# Antibody Fv variants against a Tanacetum cinerariifolium Gag-Pol polyprotein

The modelled Fv covered a largely helical surface, with flanking loops, on a sequence from the Gag-Pol polyprotein of Tanacetum cinerariifolium, possibly a single domain. This surface mixed nonpolar patches with acidic and amide side chains. All structures and effects on binding were computed from a model's assessment of the interface, not measured.

Target: MEASSKDRPPMLAPGNYVQWKSRIKRYIDNKPNHELIHYCLENPPYELGWKDKEVPTSEGSLVTKTERVNETYKNVSQDIRDQLNAEAEAVQIILTRIDNDIYSTVDACPNACEMWKAIERLK

Starting design: VH: QVQLVQSGAEVKKPGSSVKVSCKASGGNFLGAYIHWVRQAPGQGLEWIGRIFLGIGNTNYNQKFKGRATITADKSTSTAYMELSSLRSEDTAVYYCARGDDKKRSLLAYWGQGTLVTVSS VL: QIQLTQSPSSLSASVGDRVTITCSASSSVNNIYWYQQKPGKAPKAWIYYTNKLQSGVPSRFSGSGSGTDYTLTISSLQPEDFATYYCQQHDYYGATFGGGTKVEIK

This is the structural model for those sequences.
Amino acid sequence: MEASSKDRPPMLAPGNYVQWKSRIKRYIDNKPNHELIHYCLENPPYELGWKDKEVPTSEGSLVTKTERVNETYKNVSQDIRDQLNAEAEAVQIILTRIDNDIYSTVDACPNACEMWKAIERLK
Amino acid sequence: QVQLVQSGAEVKKPGSSVKVSCKASGGNFLGAYIHWVRQAPGQGLEWIGRIFLGIGNTNYNQKFKGRATITADKSTSTAYMELSSLRSEDTAVYYCARGDDKKRSLLAYWGQGTLVTVSS
Amino acid sequence: QIQLTQSPSSLSASVGDRVTITCSASSSVNNIYWYQQKPGKAPKAWIYYTNKLQSGVPSRFSGSGSGTDYTLTISSLQPEDFATYYCQQHDYYGATFGGGTKVEIK
């Protein structure tokens, strides 16, 4: 469900990079999670994966052991989910506002921070 | 390891709908597209559409607009493709595929396929 | 949007032959991706970014091209190369597959 928005940033084109960048940042400023989205443009994201977790050796024990847990979106903290959601949003904001001539180059970047840097280098 | 596991084969009557699921495991699935591709017996690959899982944005092959609906559930890492108004020509194996984390345009991971048979 | 035309639609060749498959785009694209599919199996990613081999792909395979014209070449055909090969492009609007080229060993 995507309603039209008068405030959507323009498509990136020759000669409009500064305006495009400014409009992207302004568009982000209107989001409830704008601080996290801005953070994702400048910093690499949290990576889900196999993590070592300290767990009690028995119920109620203060003695722990390390177990490998495969993190999923569902089993991580809300703070981590918020970061993952902001990263996904940042990626989509960028990918929906670039033209086809650089799309494959930007799409190859592993995260929004690298996309942001790659666009700056290309334009 | 990224794995895509699809729901089982379906037999459907003309005019009905089918909904195929694709459960992804491993990796940062929110930052990837899941694509749906079908292959009729003896035919080539036909792209149906894609969804960006973290946001839910979709793109469709124009041929399937109005009949195909692609959705996702972030909490279960599952994408769905629903095809309505089925015809015998929709008999095919339906695949989901996911882009590589660093080469998103490359469909690096494929589900096992789901045979949908449409017959009276 | 972009249509990909593969040629030939099928071919038969002998072990050891050099085989070339073409993929022509209706308008310029930046990269072509290739997939190998054997009967009854899902496609496998084979070549990405036009000329880079996916892990595990034998060095007898190569890709080349630019603009609208792209090729997949097998320098010395082997019996295990019997398969159908698909080209694909991916852009802002989505993905497009070529019609496939079936390679048969004599």
């Amino acid at each position: 469900m995507e309603a039209s928005s008068k405030d959507r940033p323009p498509m990136l084109a020759p000669g409009n990079y500064v305006q495009w960048k400014s409009r992207i940042k302004r568009y982000i400023d209107n989001k409830p999670n704008h601080e996290l989205i801005h953070y994702c443009l400048e910093n690499p994201p949290y990576e889900l994966g196999w993590k070592d977790k300290e767990v009690p050796t028995s119920e109620g024990s203060l003695v722990t052991k390390t177990e490998r847990v495969n993190e999923t979106y569902k089993n991580v903290s809300q703070d981590i989910r918020d970061q993952l959601n902001a990263e996904a949003e940042a990626v989509q904001i960028i990918l929906t506002r670039i033209d086809n001539d650089i799309y494959s180059t930007v799409d190859a970047c592993p995260n929004a921070c690298e996309m942001w840097k790659a666009i700056e280098r290309l334009k | 390891q990224v794995q895509l596991v699809q729901s089982g084969a379906e037999v459907k009557k003309p005019g009905s709908s089918v909904k195929v699921s694709c459960k992804a495991s491993g990796g940062n699935f929110l930052g990837a597209y899941i694509h749906w591709v079908r292959q009729a017996p003896g035919q080539g690959l036909e792209w149906i559409g894609r969804i960006f899982l973290g946001i839910g944005n979709t793109n469709y092959n124009q041929k399937f607009k109005g009949r195909a609906t692609i959705t996702a559930d972030k909490s279960t890492s599952t994408a769905y493709m629903e095809l309505s108004s089925l015809r015998s020509e929709d008999t095919a194996v339906y695949y989901c595929a996911r882009g590589d984390d660093k080469k998103r345009s490359l469909l690096a991971y494929w589900g096992q396929g789901t045979l949908v048979t449409v017959s009276s | 949007q972009i249509q990909l035309t593969q040629s030939p639609s099928s071919l038969s060749a002998s072990v050891g032959d050099r085989v070339t498959i073409t993929c022509s785009a209706s308008s310029s694209v930046n990269n072509i991706y290739w997939y190998q599919q054997k009967p009854g199996k899902a496609p496998k990613a084979w070549i990405y970014y036009t000329n880079k081999l996916q892990s595990g792909v034998p060095s007898r395979f190569s890709g080349s091209g630019s603009g609208t014209d792209y090729t997949l070449t097998i320098s010395s055909l082997q019996p295990e190369d019997f398969a159908t090969y698909y080209c694909q492009q991916h852009d802002y609007y989505g993905a497009t597959f070529g019609g496939g080229t079936k390679v048969e060993i004599k």

Binder residues are prefixed VH or VL, and unprefixed residues belong to the target. Numbering is sequential along each chain. Each variant was built on the running best, initially the starting design, and compared with it.

## 1. VH Y33->L

Introduced into the running best, VH Y33->L produced a large loss in predicted binding. The CDR-H1 tyrosine had hydrogen-bonded to Q92, which the shorter, nonpolar leucine side chain cannot do. The variant could not be placed reliably on the target, leaving its contacts unknown.

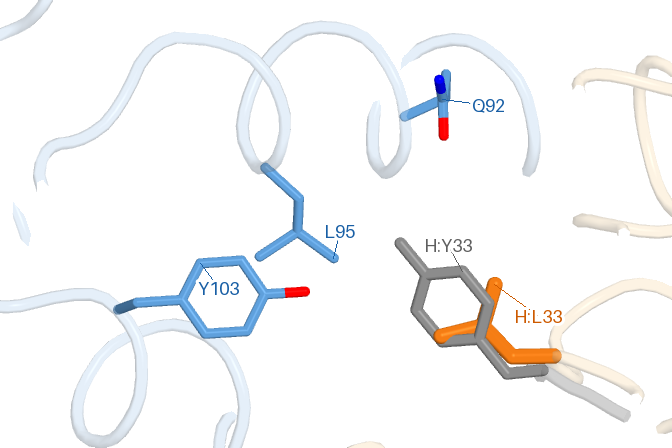
VH Y33->L near Q92, L95 and Y103, with the old side chain gray, the new one orange and target residues blue. Dashes in these pictures mark polar contacts in a single prediction; the text counts only contacts that most of the models share.

## 2. VH I55->L and VH R104->Y

Predicted affinity after VH I55->L and VH R104->Y was greatly reduced. In CDR-H2, leucine kept isoleucine's contacts with E89 and Q92 but lost A88. In CDR-H3, arginine had hydrogen-bonded to the backbone of D107, C109 and P110. Tyrosine bonded to D107 and P110 and added packing against V91, L95 and M115. Losing a positive charge beside acidic D107 may have outweighed that packing, although neither mutation was isolated.

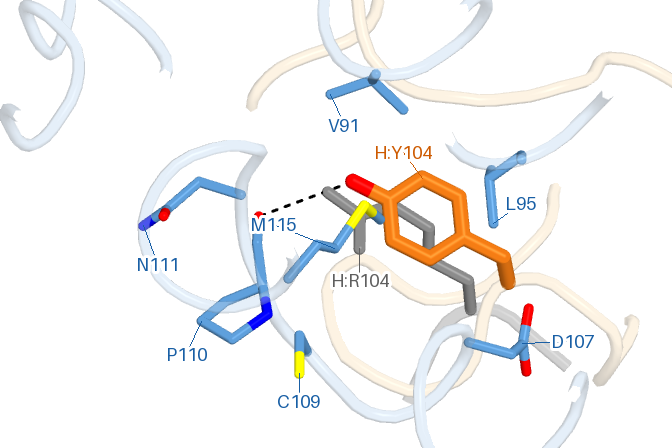
VH R104->Y among V91, L95, D107, P110 and M115.

## 3. VH F52->H and VH N57->A

The modelled interaction suffered severely with VH F52->H and VH N57->A. In CDR-H2, phenylalanine had rested against A88, V91 and Q92, whereas the smaller, more polar histidine retained only A88. Alanine gave up asparagine's hydrogen bond to Q92, and the Fv shifted on the target. Either loss could have been responsible.

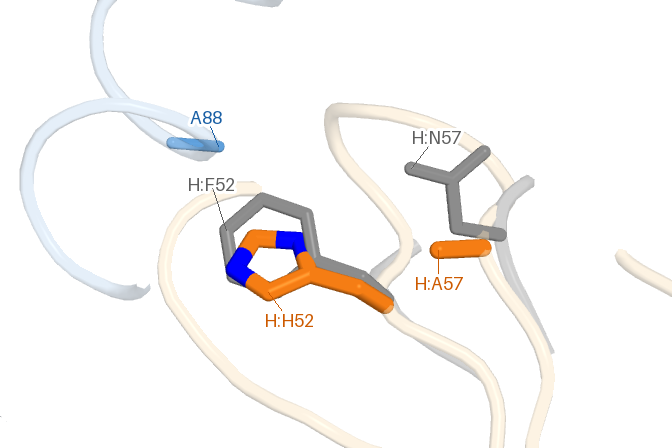
VH F52->H and VH N57->A with A88, the old binder superimposed on the new pose.

## 4. VH G54->K and VH R104->S

All told, the variant with VH G54->K and VH R104->S was predicted to bind far more weakly. No dependable pose emerged. Lysine may have crowded CDR-H2 where glycine had grazed A88, while serine was probably too short to reproduce arginine's bonds to the target backbone.

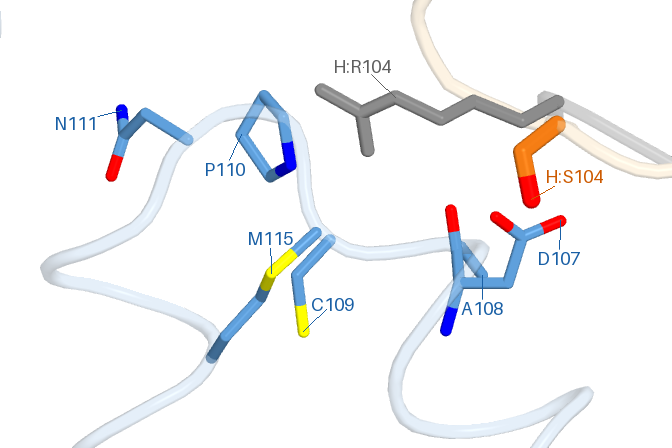
VH R104->S near D107, C109 and P110, the variant superimposed on the earlier pose.

## 5. VH Y33->F

The VH Y33->F variant's computed affinity decreased. Without the hydroxyl, the ring lost its bond to Q92 and made no persistent contact, and VL N30 lost its bond to the D101 backbone. The penalty was milder than with leucine, suggesting that both ring and hydroxyl contributed.

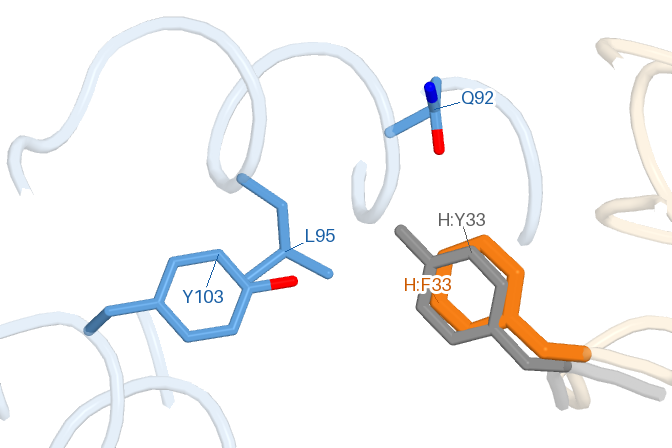
VH Y33->F near Q92, L95 and Y103.

## 6. VH K103->N and VH S105->A

With VH K103->N and VH S105->A, predicted binding surpassed that of the running best, and both CDR-H3 mutations were carried forward. Asparagine brushed A108, where lysine had made no lasting contact. Alanine traded serine's hydrogen bond to D107 for light contact with D107 and A108. These contacts did not explain the gain.

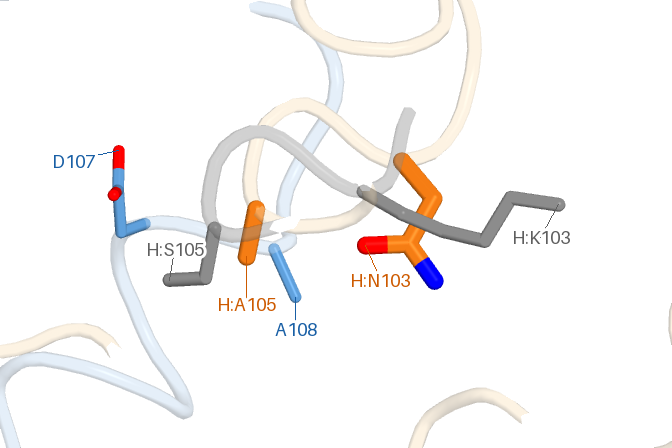
VH K103->N and VH S105->A beside D107 and A108.

## 7. VL N30->F

Introducing VL N30->F produced a loss in predicted binding. The CDR-L1 asparagine had hydrogen-bonded to the D101 backbone, whereas phenylalanine only skimmed D101 and S104. This polar edge apparently suited a side chain capable of hydrogen bonding.

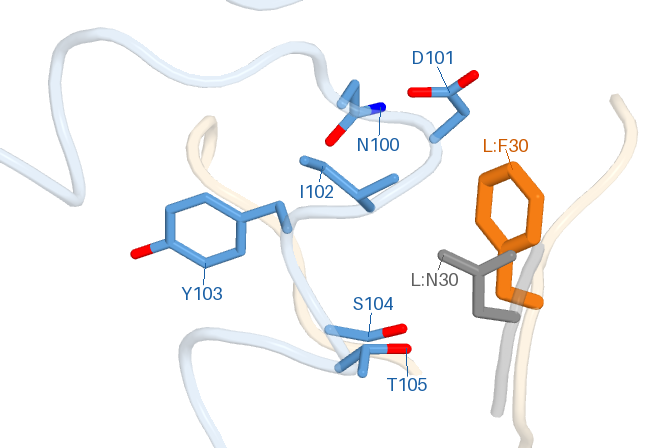
VL N30->F beside the target stretch from N100 to T105.

## 8. VH N103->G and VL D91->F

Computed affinity after VH N103->G and VL D91->F was essentially unchanged, and neither was retained. Glycine, like asparagine, made only marginal contact around A108, and in CDR-L3 phenylalanine lay against N100 as aspartate had. New bonds from the CDR-H3 backbone to D107 may have offset those lost from VH Y33 to Y103, VL H90 to D107 and VL Y92 to N100.

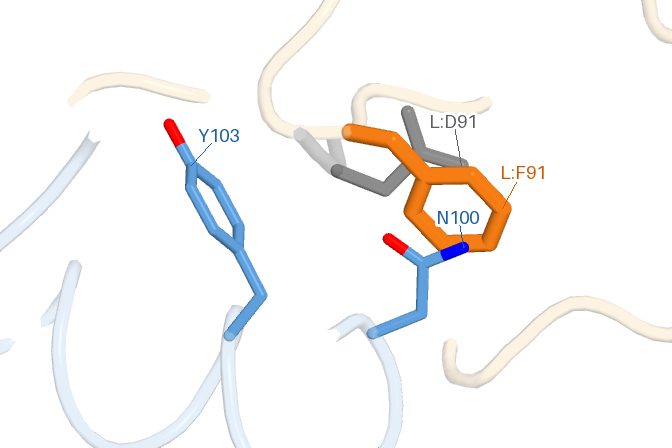
VL D91->F near N100 and Y103.

## 9. VL Y49->V

The modelled interaction was largely unaffected by VL Y49->V, and the running best stood. The CDR-L2 tyrosine had leaned on A108, while the smaller valine made no stable contact, suggesting that this packing was dispensable.

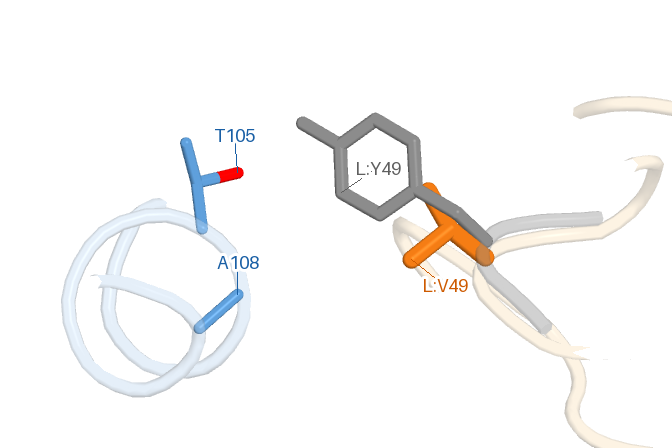
VL Y49->V near T105 and A108.

## 10. VH N103->K

Overall, the VH N103->K variant was predicted to bind more weakly. This reversion showed that asparagine was preferred to the original lysine when VH A105 was present. Both residues only grazed A108, so contacts offered no explanation. Since glycine had been tolerated in a paired variant, lysine's length or charge may have been the liability.

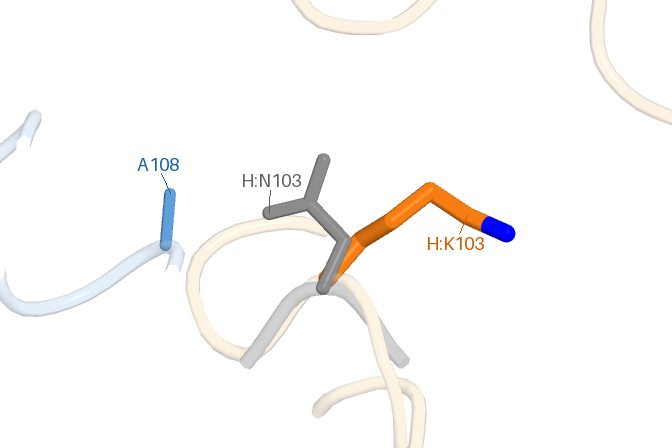
VH N103->K beside A108.

## 11. VH L30->I and VL N31->I

With VH L30->I and VL N31->I, predicted affinity increased, and this variant became the running best. In CDR-H1, isoleucine preserved leucine's packing against Y73 and L84. In CDR-L1, isoleucine extended a glancing contact with S104 to T105 and A108, while VL Y92 gained a hydrogen bond to the T96 backbone. Better nonpolar fit was plausible, but neither mutation could be credited alone.

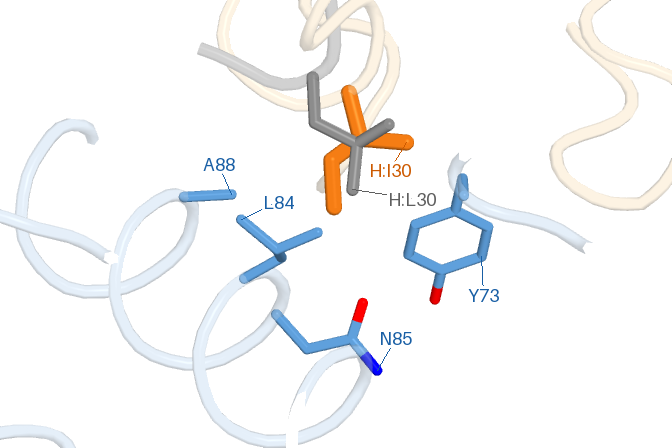
VH L30->I among Y73, L84, N85 and A88.

## 12. VH D101->S

Predicted binding by the VH D101->S variant resembled that of the running best, which was kept. Aspartate and serine each scarcely reached P110, so the charge at this CDR-H3 position appeared to matter little.

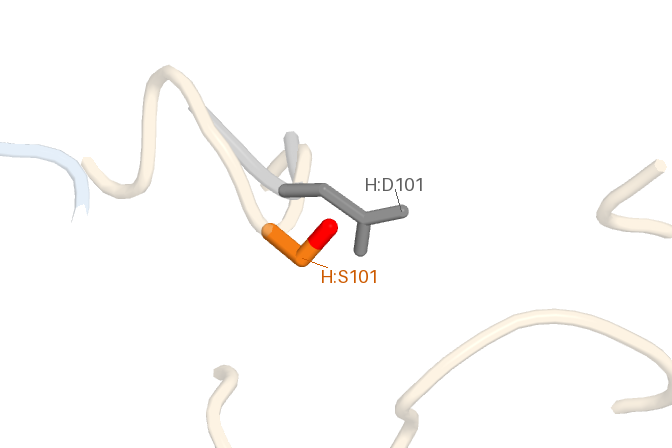
VH D101->S, with no target residue close enough to be drawn.

## 13. VH G31->L

Introduced into the running best, VH G31->L produced a gain in predicted binding and was carried forward. Glycine had made no consistent contact, whereas leucine reached from CDR-H1 to P45 and E87, and nearby VH N28 gained a bond to the Y46 backbone. VH Y33 exchanged its bond to Q92 for bonding and packing with D107. Bonds from VH N57 to Q92 and from VH R104 to the C109 backbone disappeared. Covering the proline ring and the glutamate's aliphatic stem probably helped outweigh these losses.

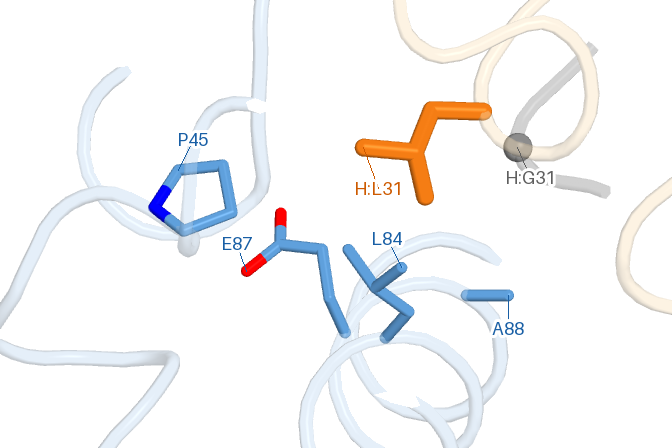
VH G31->L among P45, L84, E87 and A88.

## 14. VH N57->S and VL Y92->R

Modelled affinity after VH N57->S and VL Y92->R was about the same, and neither was adopted. Serine, like the asparagine by this stage, touched Q92 only lightly. In CDR-L3, arginine preserved tyrosine's packing against N100 and Y103 and its main-chain bond to N100, suggesting that a long side chain could stand in for the ring.

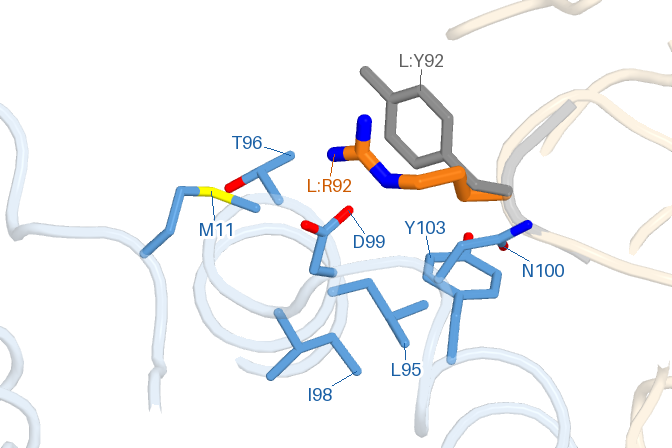
VL Y92->R near T96, D99, N100 and Y103.

## 15. VH F52->Y and VL N30->E

The predicted interaction was little affected by VH F52->Y and VL N30->E, leaving the running best in place. Tyrosine kept the ring against A88 and V91 and added a hydrogen bond to the A88 backbone. Glutamate lost asparagine's bond to the D101 backbone, but still bonded to T105, now also through that residue's backbone, and packed against I102. The new polar contacts may only have repaid the cost of displacing water.

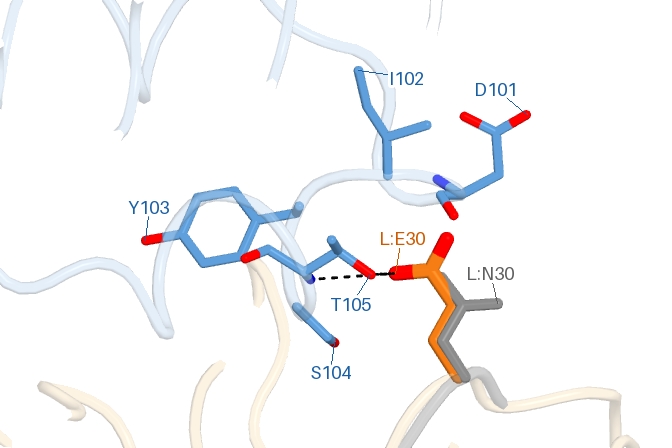
VL N30->E beside D101, I102 and T105.

## The final design and the target's preferences

The best design was variant 13, carrying VH L30->I, VH G31->L, VH K103->N, VH S105->A and VL N31->I. Its interface was modelled with confidence, and its predicted binding far exceeded that of the starting design.

Final design: VH: QVQLVQSGAEVKKPGSSVKVSCKASGGNFILAYIHWVRQAPGQGLEWIGRIFLGIGNTNYNQKFKGRATITADKSTSTAYMELSSLRSEDTAVYYCARGDDKNRALLAYWGQGTLVTVSS VL: QIQLTQSPSSLSASVGDRVTITCSASSSVNIIYWYQQKPGKAPKAWIYYTNKLQSGVPSRFSGSGSGTDYTLTISSLQPEDFATYYCQQHDYYGATFGGGTKVEIK

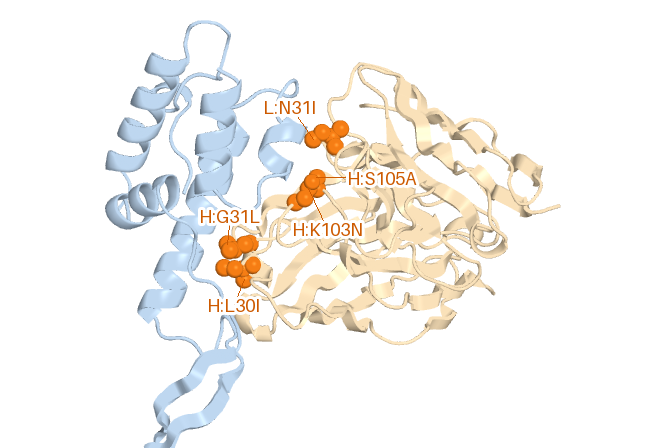
The final complex, with the target pale blue, the binder pale orange and side chains that differ from the start as orange spheres.

The predictions favored aliphatic side chains at VH 30, against Y73 and L84, and at VH 31, against P45 and E87. They favored tyrosine at VH 33, which finally bonded to Y103 and D107, and a hydrogen-bonding residue at VL 30, near D101 and T105. Less directly, paired mutations supported a phenylalanine or tyrosine ring at VH 52 over A88 and V91, isoleucine at VH 55, and arginine at VH 104, which formed a salt bridge with D107 in the final model. VH 101, VL 49, VL 91 and VL 92 tolerated the replacements tried. The predictions disfavored lysine at VH 103, phenylalanine at VL 30 and removal of the VH Y33 hydroxyl, and added contacts alone did not ensure better predicted binding.